The starting design was a nanobody modelled against a largely helical face of a retrotransposon gag domain-containing protein from Austropuccinia psidii MF-1.

Target sequence: MFTLFGDPNEVRKAEKELDNLTMKESGHVLLYIADFRSLMSRIGYWGERAYIHFYGRGLASRLLNQLASHPGSFDTFQDLMDVTLESDTTYHERQKQNGGNQEKKPPATG

Starting nanobody: EVQLVESGGGQVETGGSLRLSCQASGSNANFRTRAWFRQRPGKEREFVATIMRAGLQATYGSSVKGRFTISRDNAKSTVYLQMNSLKPEDTAVYYCYALRFREDSWGQGTQVTVSS

Backbone model:
């Protein structure tokens, strides 16, 4: 076993940080993606299923609900990121259109 | 393999404007998602703006909405951040970011300082 980056405690810290990483409900998933990928780099050895699992745990409820309503599954971490990024972009564009000046919120389809 | 180079940072007075540029170079500079983040002194990195595909979708962080505009020039593989009505709170190192399928890339950062 080699000591990556000189300190195995740093890998354990990154694992703990990743376990606790969450996005804000009104936040942008791209920031979460960037933070998540930084921790992936510090860990270095986890497999796809582990990254899929922990990435999903930290998502905002609106994204989790959208994922749960899709019938497919995700084979790779990349596919999961792509779907959540697209969903998040659509969400923020709708908030821009609906922000502040709307008296009623009509039903919307994405 | 892809390099992102920021430019256009500097010092400006409150109320002023700056335009940041981020040019992608390397073997494949066609990125689906381009973005700007910033890190203010003593603070965590925060989201500023993103632009997806040929400029059809752009979103902004709440603190810069209405003042900053992101745009892209695909012919030059360059993304711009037009920053208007600058405030001292906008003082930060600004990083450009590019994300595609299996890769992301960061620029080295450019300092923006807004003086009172």
């Amino acid at each position: 076993m080699f000591t990556l980056f000189g300190d195995p405690n740093e890998v354990r810290k990154a694992e703990k940080e990743l376990d606790n990483l969450t996005m804000k409900e009104s936040g942008h998933v791209l920031l979460y993606i960037a933070d998540f990928r930084s921790l992936m780099s510090r860990i270095g050895y986890w497999g796809e299923r582990a990254y899929i699992h922990f990435y999903g745990r930290g998502l905002a409820s609106r994204l989790l609900n959208q994922l749960a309503s899709h019938p497919g599954s995700f084979d790779t971490f990349q596919d999961l990121m792509d779907v959540t990024l697209e969903s998040d972009t659509t969400y923020h564009e709708r908030q821009k259109q609906n922000g502040g000046n709307q008296e009623k919120k009509p039903p919307a389809t994405g | 393999e892809v390099q992102l180079v920021e430019s256009g940072g500097g010092q400006v007075e409150t109320g002023g404007s700056l335009r940041l540029s981020c040019q992608a170079s390397g073997s494949n500079a066609n990125f689906r998602t381009r973005a700007w983040f910033r890190q203010r002194p003593g603070k965590e990195r925060e989201f500023v703006a993103t632009i997806m595909r040929a400029g059809l979708q752009a979103t902004y962080g709440s603190s810069v909405k209405g003042r900053f505009t992101i745009s892209r020039d695909n012919a030059k593989s360059t993304v711009y951040l037009q920053m208007n009505s600058l405030k001292p709170e906008d003082t930060a190192v600004y990083y450009c970011y590019a994300l595609r399928f299996r890769e992301d890339s960061w620029g080295q950062g450019t300092q923006v300082t807004v003086s009172s």

Binding was never measured, and every structure and outcome described here came from a structure prediction model. Residues are numbered sequentially along each chain, without an antibody numbering scheme.

The binder's Thr33, Phe37, Tyr97 and Trp106 covered a nonpolar patch formed by target Leu30, Leu31, Ala34 and Leu85. On one side, CDR2 lay along target Thr89, His92 and Glu93. On the other, the CDR3 backbone hydrogen-bonded to target Gln78. Salt bridges joined binder Arg32 to target Asp82 and binder Asp104 to target Arg37. Each round altered the incumbent, meaning the best design so far.

Round 1 tried Q57I+Y97I. Binder Gln57 in CDR2 had rested on target Thr89 and Glu93, and Tyr97 in CDR3 on target Leu30 and Ala34. Predicted affinity decreased sharply, and the starting design stayed. The model found no reliable placement for the variant. Lost aromatic cover over the patch may have mattered, but the two replacements could not be separated.

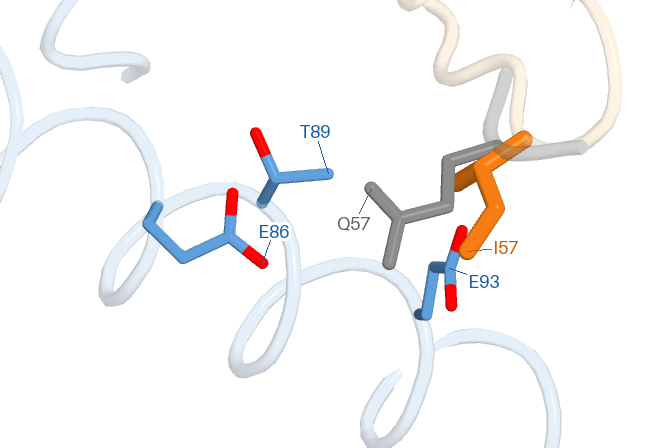
Q57I laid onto the earlier pose, with the old side chain gray, the new one orange, and target Glu86, Thr89 and Glu93 blue. Each close-up shows one of several predicted models, with close polar atoms joined by dashes; the description keeps to bonds found in a majority of the models.

In round 2, Y97N+R100Y changed the same tyrosine together with binder Arg100, a CDR3 residue with no steady partner. The pair was predicted to weaken binding greatly and was dropped. No dependable complex emerged, perhaps because a short, polar asparagine is a poor cover for leucine and alanine.

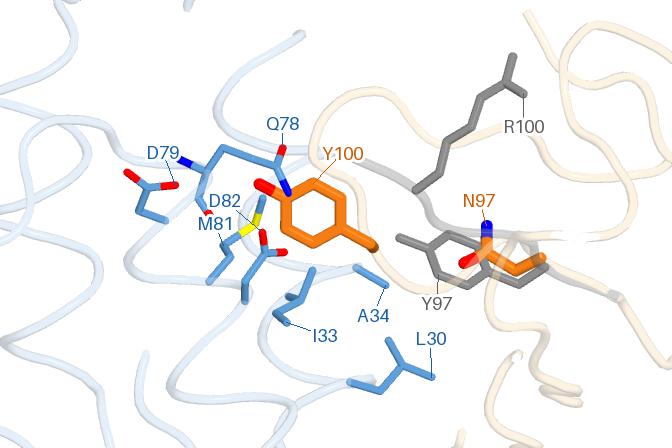
Y97N+R100Y laid onto the earlier pose, near target Leu30, Ala34, Gln78 and Met81.

Round 3 made the single replacement T33N in CDR1, where threonine had touched target Leu30 and Leu85. By the model, this variant was far less likely to bind. Its placement was uncertain, but trading a methyl-bearing side chain for an amide plausibly suited the two leucines badly.

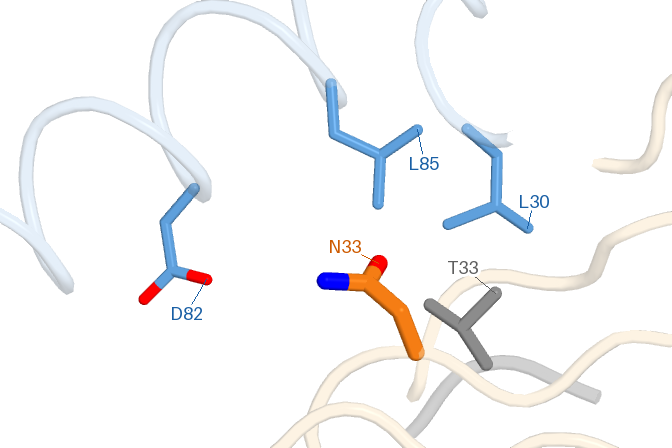
T33N beside target Leu30, Asp82 and Leu85.

Round 4 combined A35I+F101W. Binder Ala35 in CDR1 had grazed target Leu30, while Phe101 in CDR3 had met target Gln78 through packing and a backbone hydrogen bond. Predicted affinity decreased, and neither replacement was kept. The model settled on no clear arrangement, and either larger side chain could have crowded the interface.

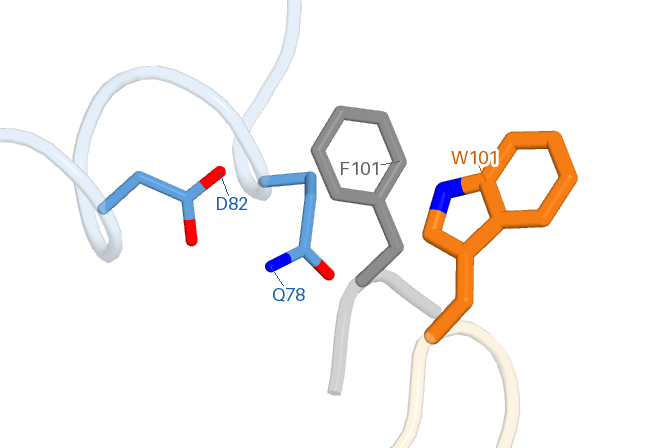
F101W laid onto the earlier pose, with target Gln78 and Asp82.

Round 5, T33S+L99A, shortened binder Thr33 on the leucine patch and Leu99 in CDR3, which had lightly brushed target Leu30, Ile33 and Leu85. This was predicted to diminish binding severely. No trustworthy contacts could be read, although both replacements removed carbon from a place where nonpolar packing probably mattered.

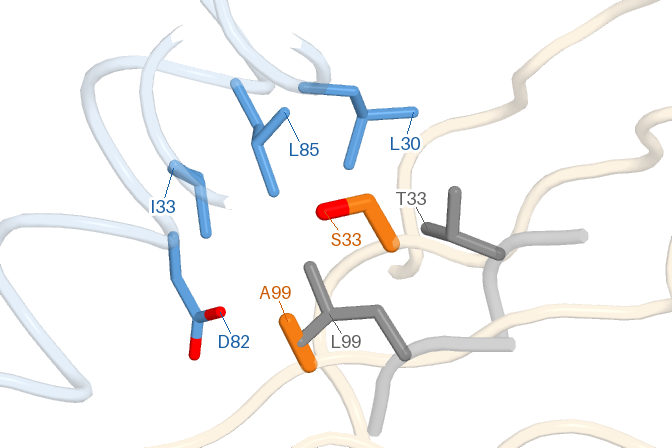
T33S+L99A among target Leu30, Ile33, Asp82 and Leu85.

In round 6, T59I altered the CDR2 threonine lying against target His92. The variant was less likely to bind, by the model, and could not be placed with assurance. Isoleucine kept the branched shape of threonine, so the lost hydroxyl or the added bulk was the likelier cause.

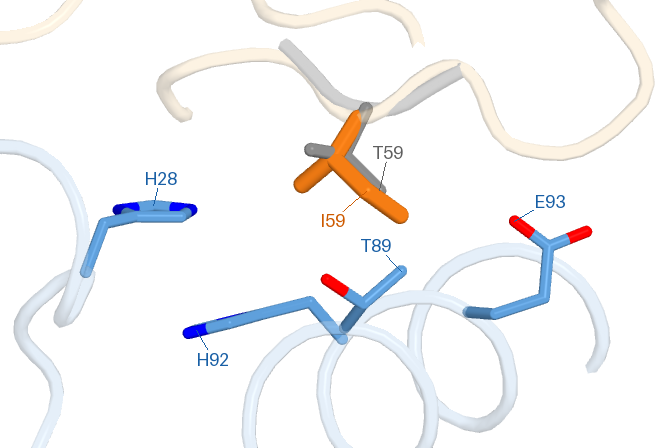
T59I with target His28, Thr89, His92 and Glu93.

Round 7 tested T59L at that same contact with target His92. Predicted affinity fell steeply, leaving the starting design as the incumbent. The binding geometry was again unresolved. Together, the two rounds suggested that this polar site preferred a small, polar side chain to a larger hydrocarbon.

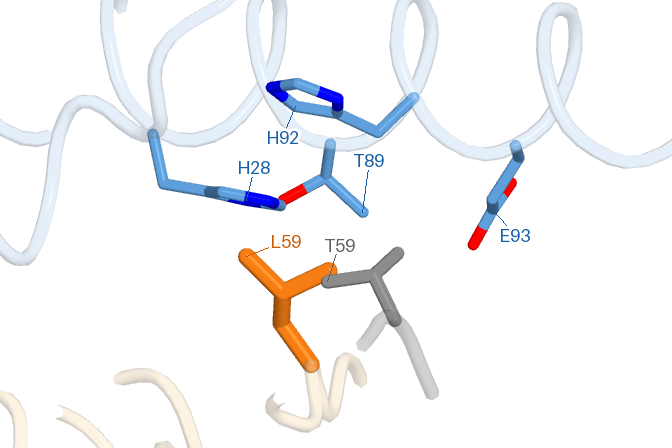
T59L with target His28, Thr89, His92 and Glu93.

Round 8 introduced F101H, changing the CDR3 ring that had leaned on target Gln78. The replacement was predicted to strengthen binding, and the variant became the incumbent. His101 kept the backbone hydrogen bond to Gln78 but lost the packing, and binder Gln57 eased away from target Glu93. These contacts did not explain the gain, though a smaller, polar ring may have suited the polar surroundings.

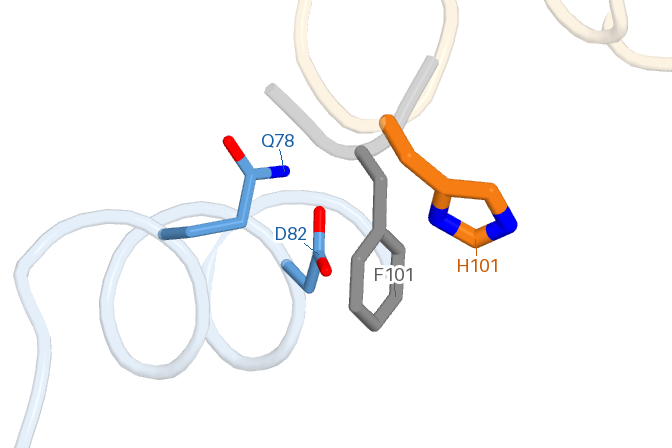
F101H near target Gln78 and Asp82.

In round 9, D104E lengthened the CDR3 aspartate that lay against target Arg37 and formed a salt bridge with it. A large decrease in predicted affinity ruled the variant out. It had no well-defined placement. Since the charge was unchanged, the pairing probably depended on the exact reach of the carboxylate.

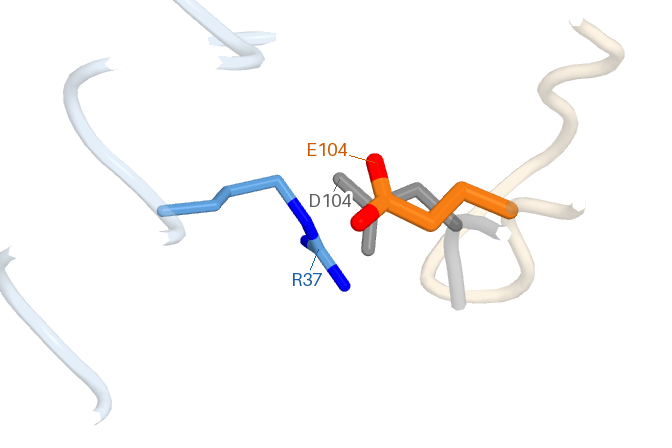
D104E beside target Arg37.

Round 10 applied Y97H alone to the tyrosine over target Leu30 and Ala34. It was predicted to weaken binding greatly and was discarded. The model offered no convincing complex. Histidine, like the isoleucine and asparagine tried earlier, presumably lacked the broad surface needed to cover the patch.

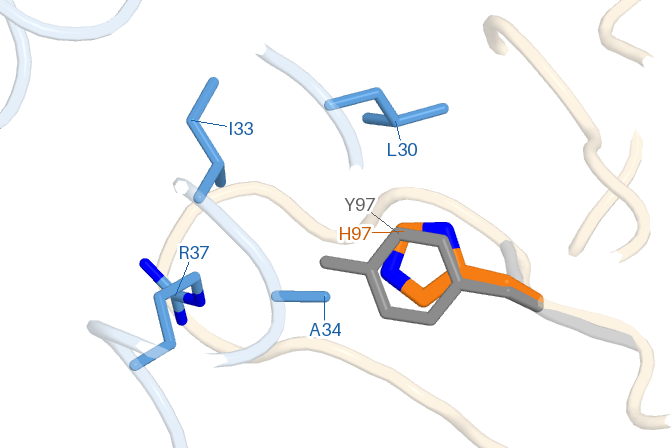
Y97H laid onto the earlier pose, with target Leu30, Ile33, Ala34 and Arg37.

Round 11 brought A29T+Q57R. Binder Ala29 in CDR1 had no lasting contact, and Gln57 by then only skimmed target Glu93. Predicted affinity increased greatly, and both replacements joined F101H in the incumbent. Arg57 formed salt bridges with target Glu86 and Glu93, hydrogen-bonded to Thr90 and lay against Thr89 and Glu93. Binder Phe47 also gained contact with target Leu30. A long, positive side chain spanning acids two helical turns apart offered a plausible explanation, although a contribution from Thr29, still off the target, could not be excluded.

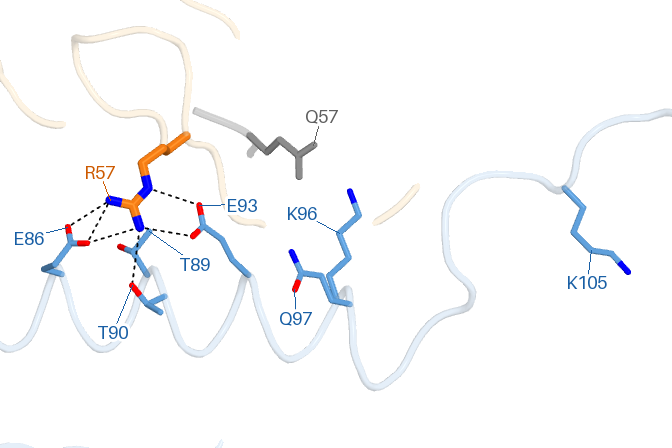
Q57R among target Glu86, Thr89, Thr90 and Glu93.

Round 12 made A58I at the neighbouring CDR2 position, where alanine had not steadily engaged the target. It was predicted to boost binding and was carried forward. Ile58 only just reached target Glu93, too little to account for the result. Its branched side chain may have steadied the backbone beside binder Arg57.

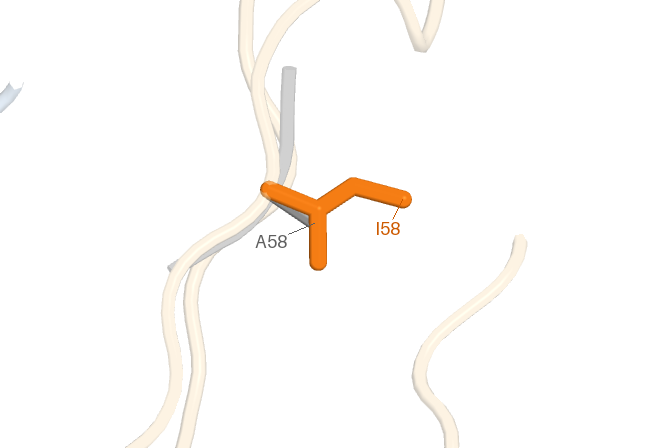
A58I, with no target residue close enough to be drawn.

Round 13 paired A54S+H101Y. Binder Ala54 in CDR2 had no regular partner, whereas His101 now rested on target Gln78 and Asp79 and hydrogen-bonded to Asp82. The model made this variant far less likely to bind, so the incumbent stood. Ser54 stayed off the target, and Tyr101 retained only the Gln78 packing. Binder Arg45 lost its packing with target Leu31, as did binder Leu99 with target Arg37 and Met81. The larger ring may have displaced CDR3, though it was not tested alone.

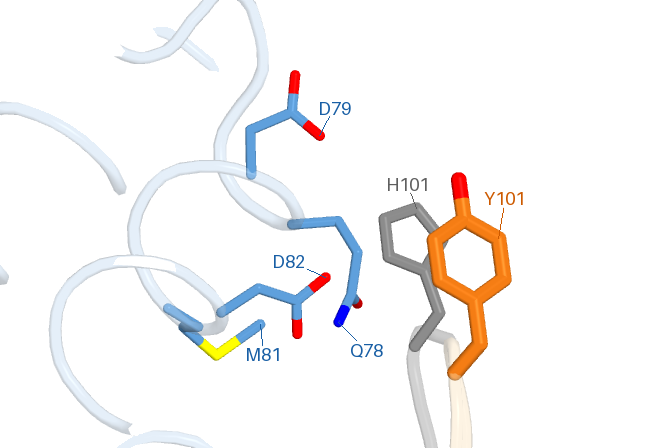
H101Y near target Gln78, Asp79, Met81 and Asp82.

In round 14, T50W+D104E enlarged a CDR2 threonine at the fringe of target Leu30 and again lengthened the partner of target Arg37. The combination was predicted to diminish binding sharply and was set aside. Its position on the target remained unclear. D104E had been very costly by itself, so the effect of tryptophan could not be judged.

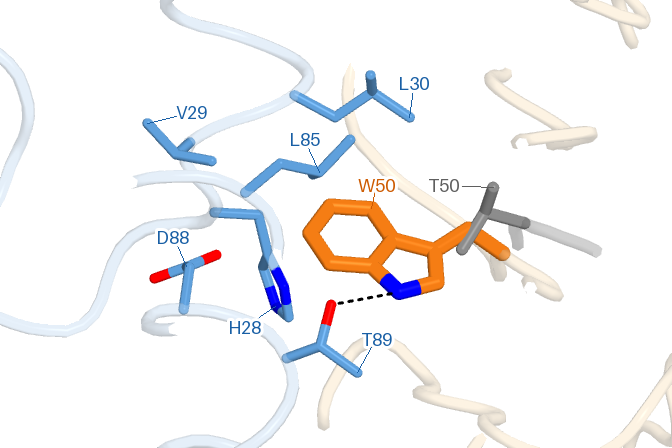
T50W with target His28, Leu30, Leu85 and Thr89.

Round 15, R57T, exchanged the binder arginine bridging target Glu86 and Glu93. Predicted affinity dropped heavily, and arginine was retained. Thr57 still touched target Thr89 but made neither salt bridge nor the hydrogen bond to Thr90. Binder Arg45 and Leu99 also lost packing, and a new bridge from binder Arg32 to target Glu86 did not compensate. This single replacement supported the inference that position 57 needed length and positive charge.

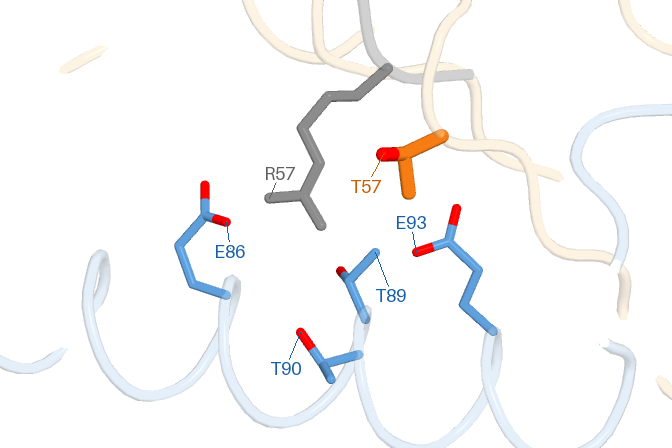
R57T among target Glu86, Thr89, Thr90 and Glu93.

Round 16 tried L99V+R100N in CDR3. Binder Leu99 had nestled against target Arg37 and Met81, while Arg100 had scarcely met Met81. The pair was predicted to weaken binding substantially and was not adopted. Val99 reached only Met81, and Asn100 remained marginal. Binder Phe37 and Arg45 lost packing with target Ala34 and Leu31, respectively, although binder Arg32 and Thr33 gained contacts with target Glu86 and Leu85. Shortening position 99 was a possible cause, as in round 5, but neither round isolated it.

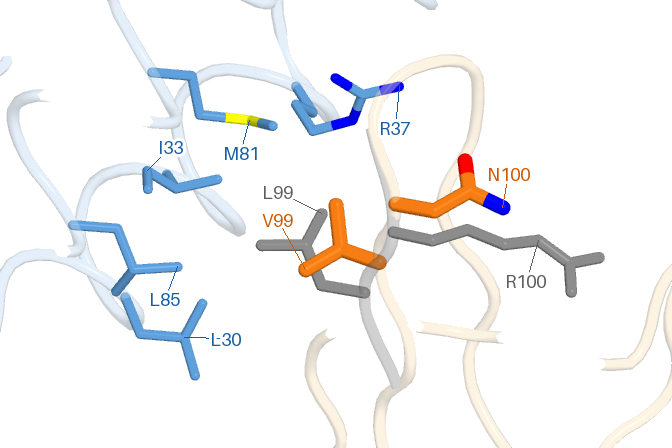
L99V+R100N with target Leu30, Ile33, Arg37, Met81 and Leu85.

Round 17 joined M52K+H101Y. Binder Met52 in CDR2 had covered target Leu85 and Thr89, and His101 had engaged target Gln78, Asp79 and Asp82. By the model, binding became much less likely, and the incumbent held. Lys52 gave up the packing for a salt bridge with target Glu86. Tyr101 lay against Gln78 and Asp82 and made a backbone hydrogen bond to Gln78, but lacked the hydrogen bond to Asp82. Binder Arg45 and Leu99 again lost packing. Either replacement could have been responsible.

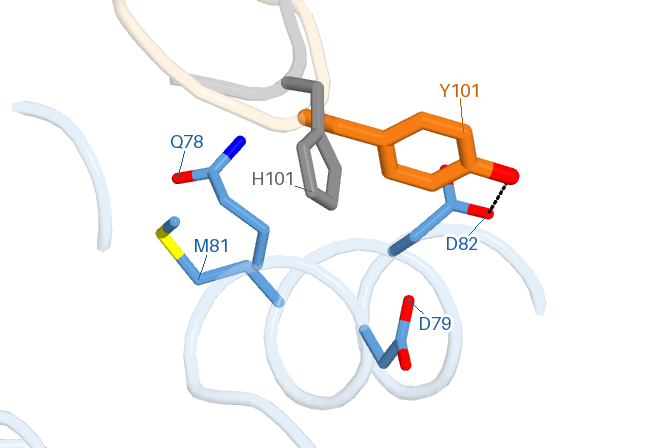
H101Y beside target Gln78, Asp79, Met81 and Asp82.

The best design overall came from round 12 and carried A29T+Q57R+A58I+F101H. Its interface was confidently modelled, and its predicted affinity was far above that of the start.

Final nanobody: EVQLVESGGGQVETGGSLRLSCQASGSNTNFRTRAWFRQRPGKEREFVATIMRAGLRITYGSSVKGRFTISRDNAKSTVYLQMNSLKPEDTAVYYCYALRHREDSWGQGTQVTVSS

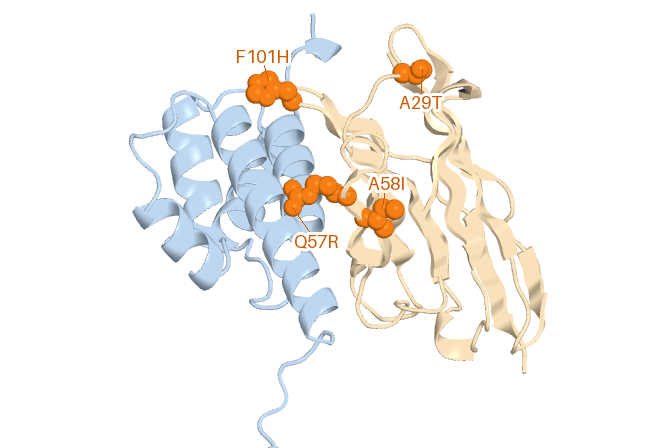
The final complex, with the target pale blue, the binder pale orange and the side chains that differ from the start as orange spheres.

The predictions favored a binder that covered the target's nonpolar patch closely and matched the polar groups around it. Over target Leu30, Leu31 and Ala34, this meant a broad ring at binder Tyr97 and a small, methyl-bearing Thr33, supported by the untested framework residues Phe37, Arg45, Phe47 and Trp106. Nonpolar side chains with enough reach appeared to suit binder positions 52 and 99, on evidence from paired replacements only.

Around the patch, the model preferred binder Arg57 between target Glu86 and Glu93, with Ile58 beside it. It also favored threonine at 59 against target His92, histidine at 101 near target Gln78 and Asp82, and aspartate at 104 against target Arg37. The changes to avoid, by these predictions, were smaller side chains at 97, an amide at 33, a short neutral residue at 57, larger hydrocarbons at 59, a longer acid at 104 and, less certainly, bulkier rings at 101.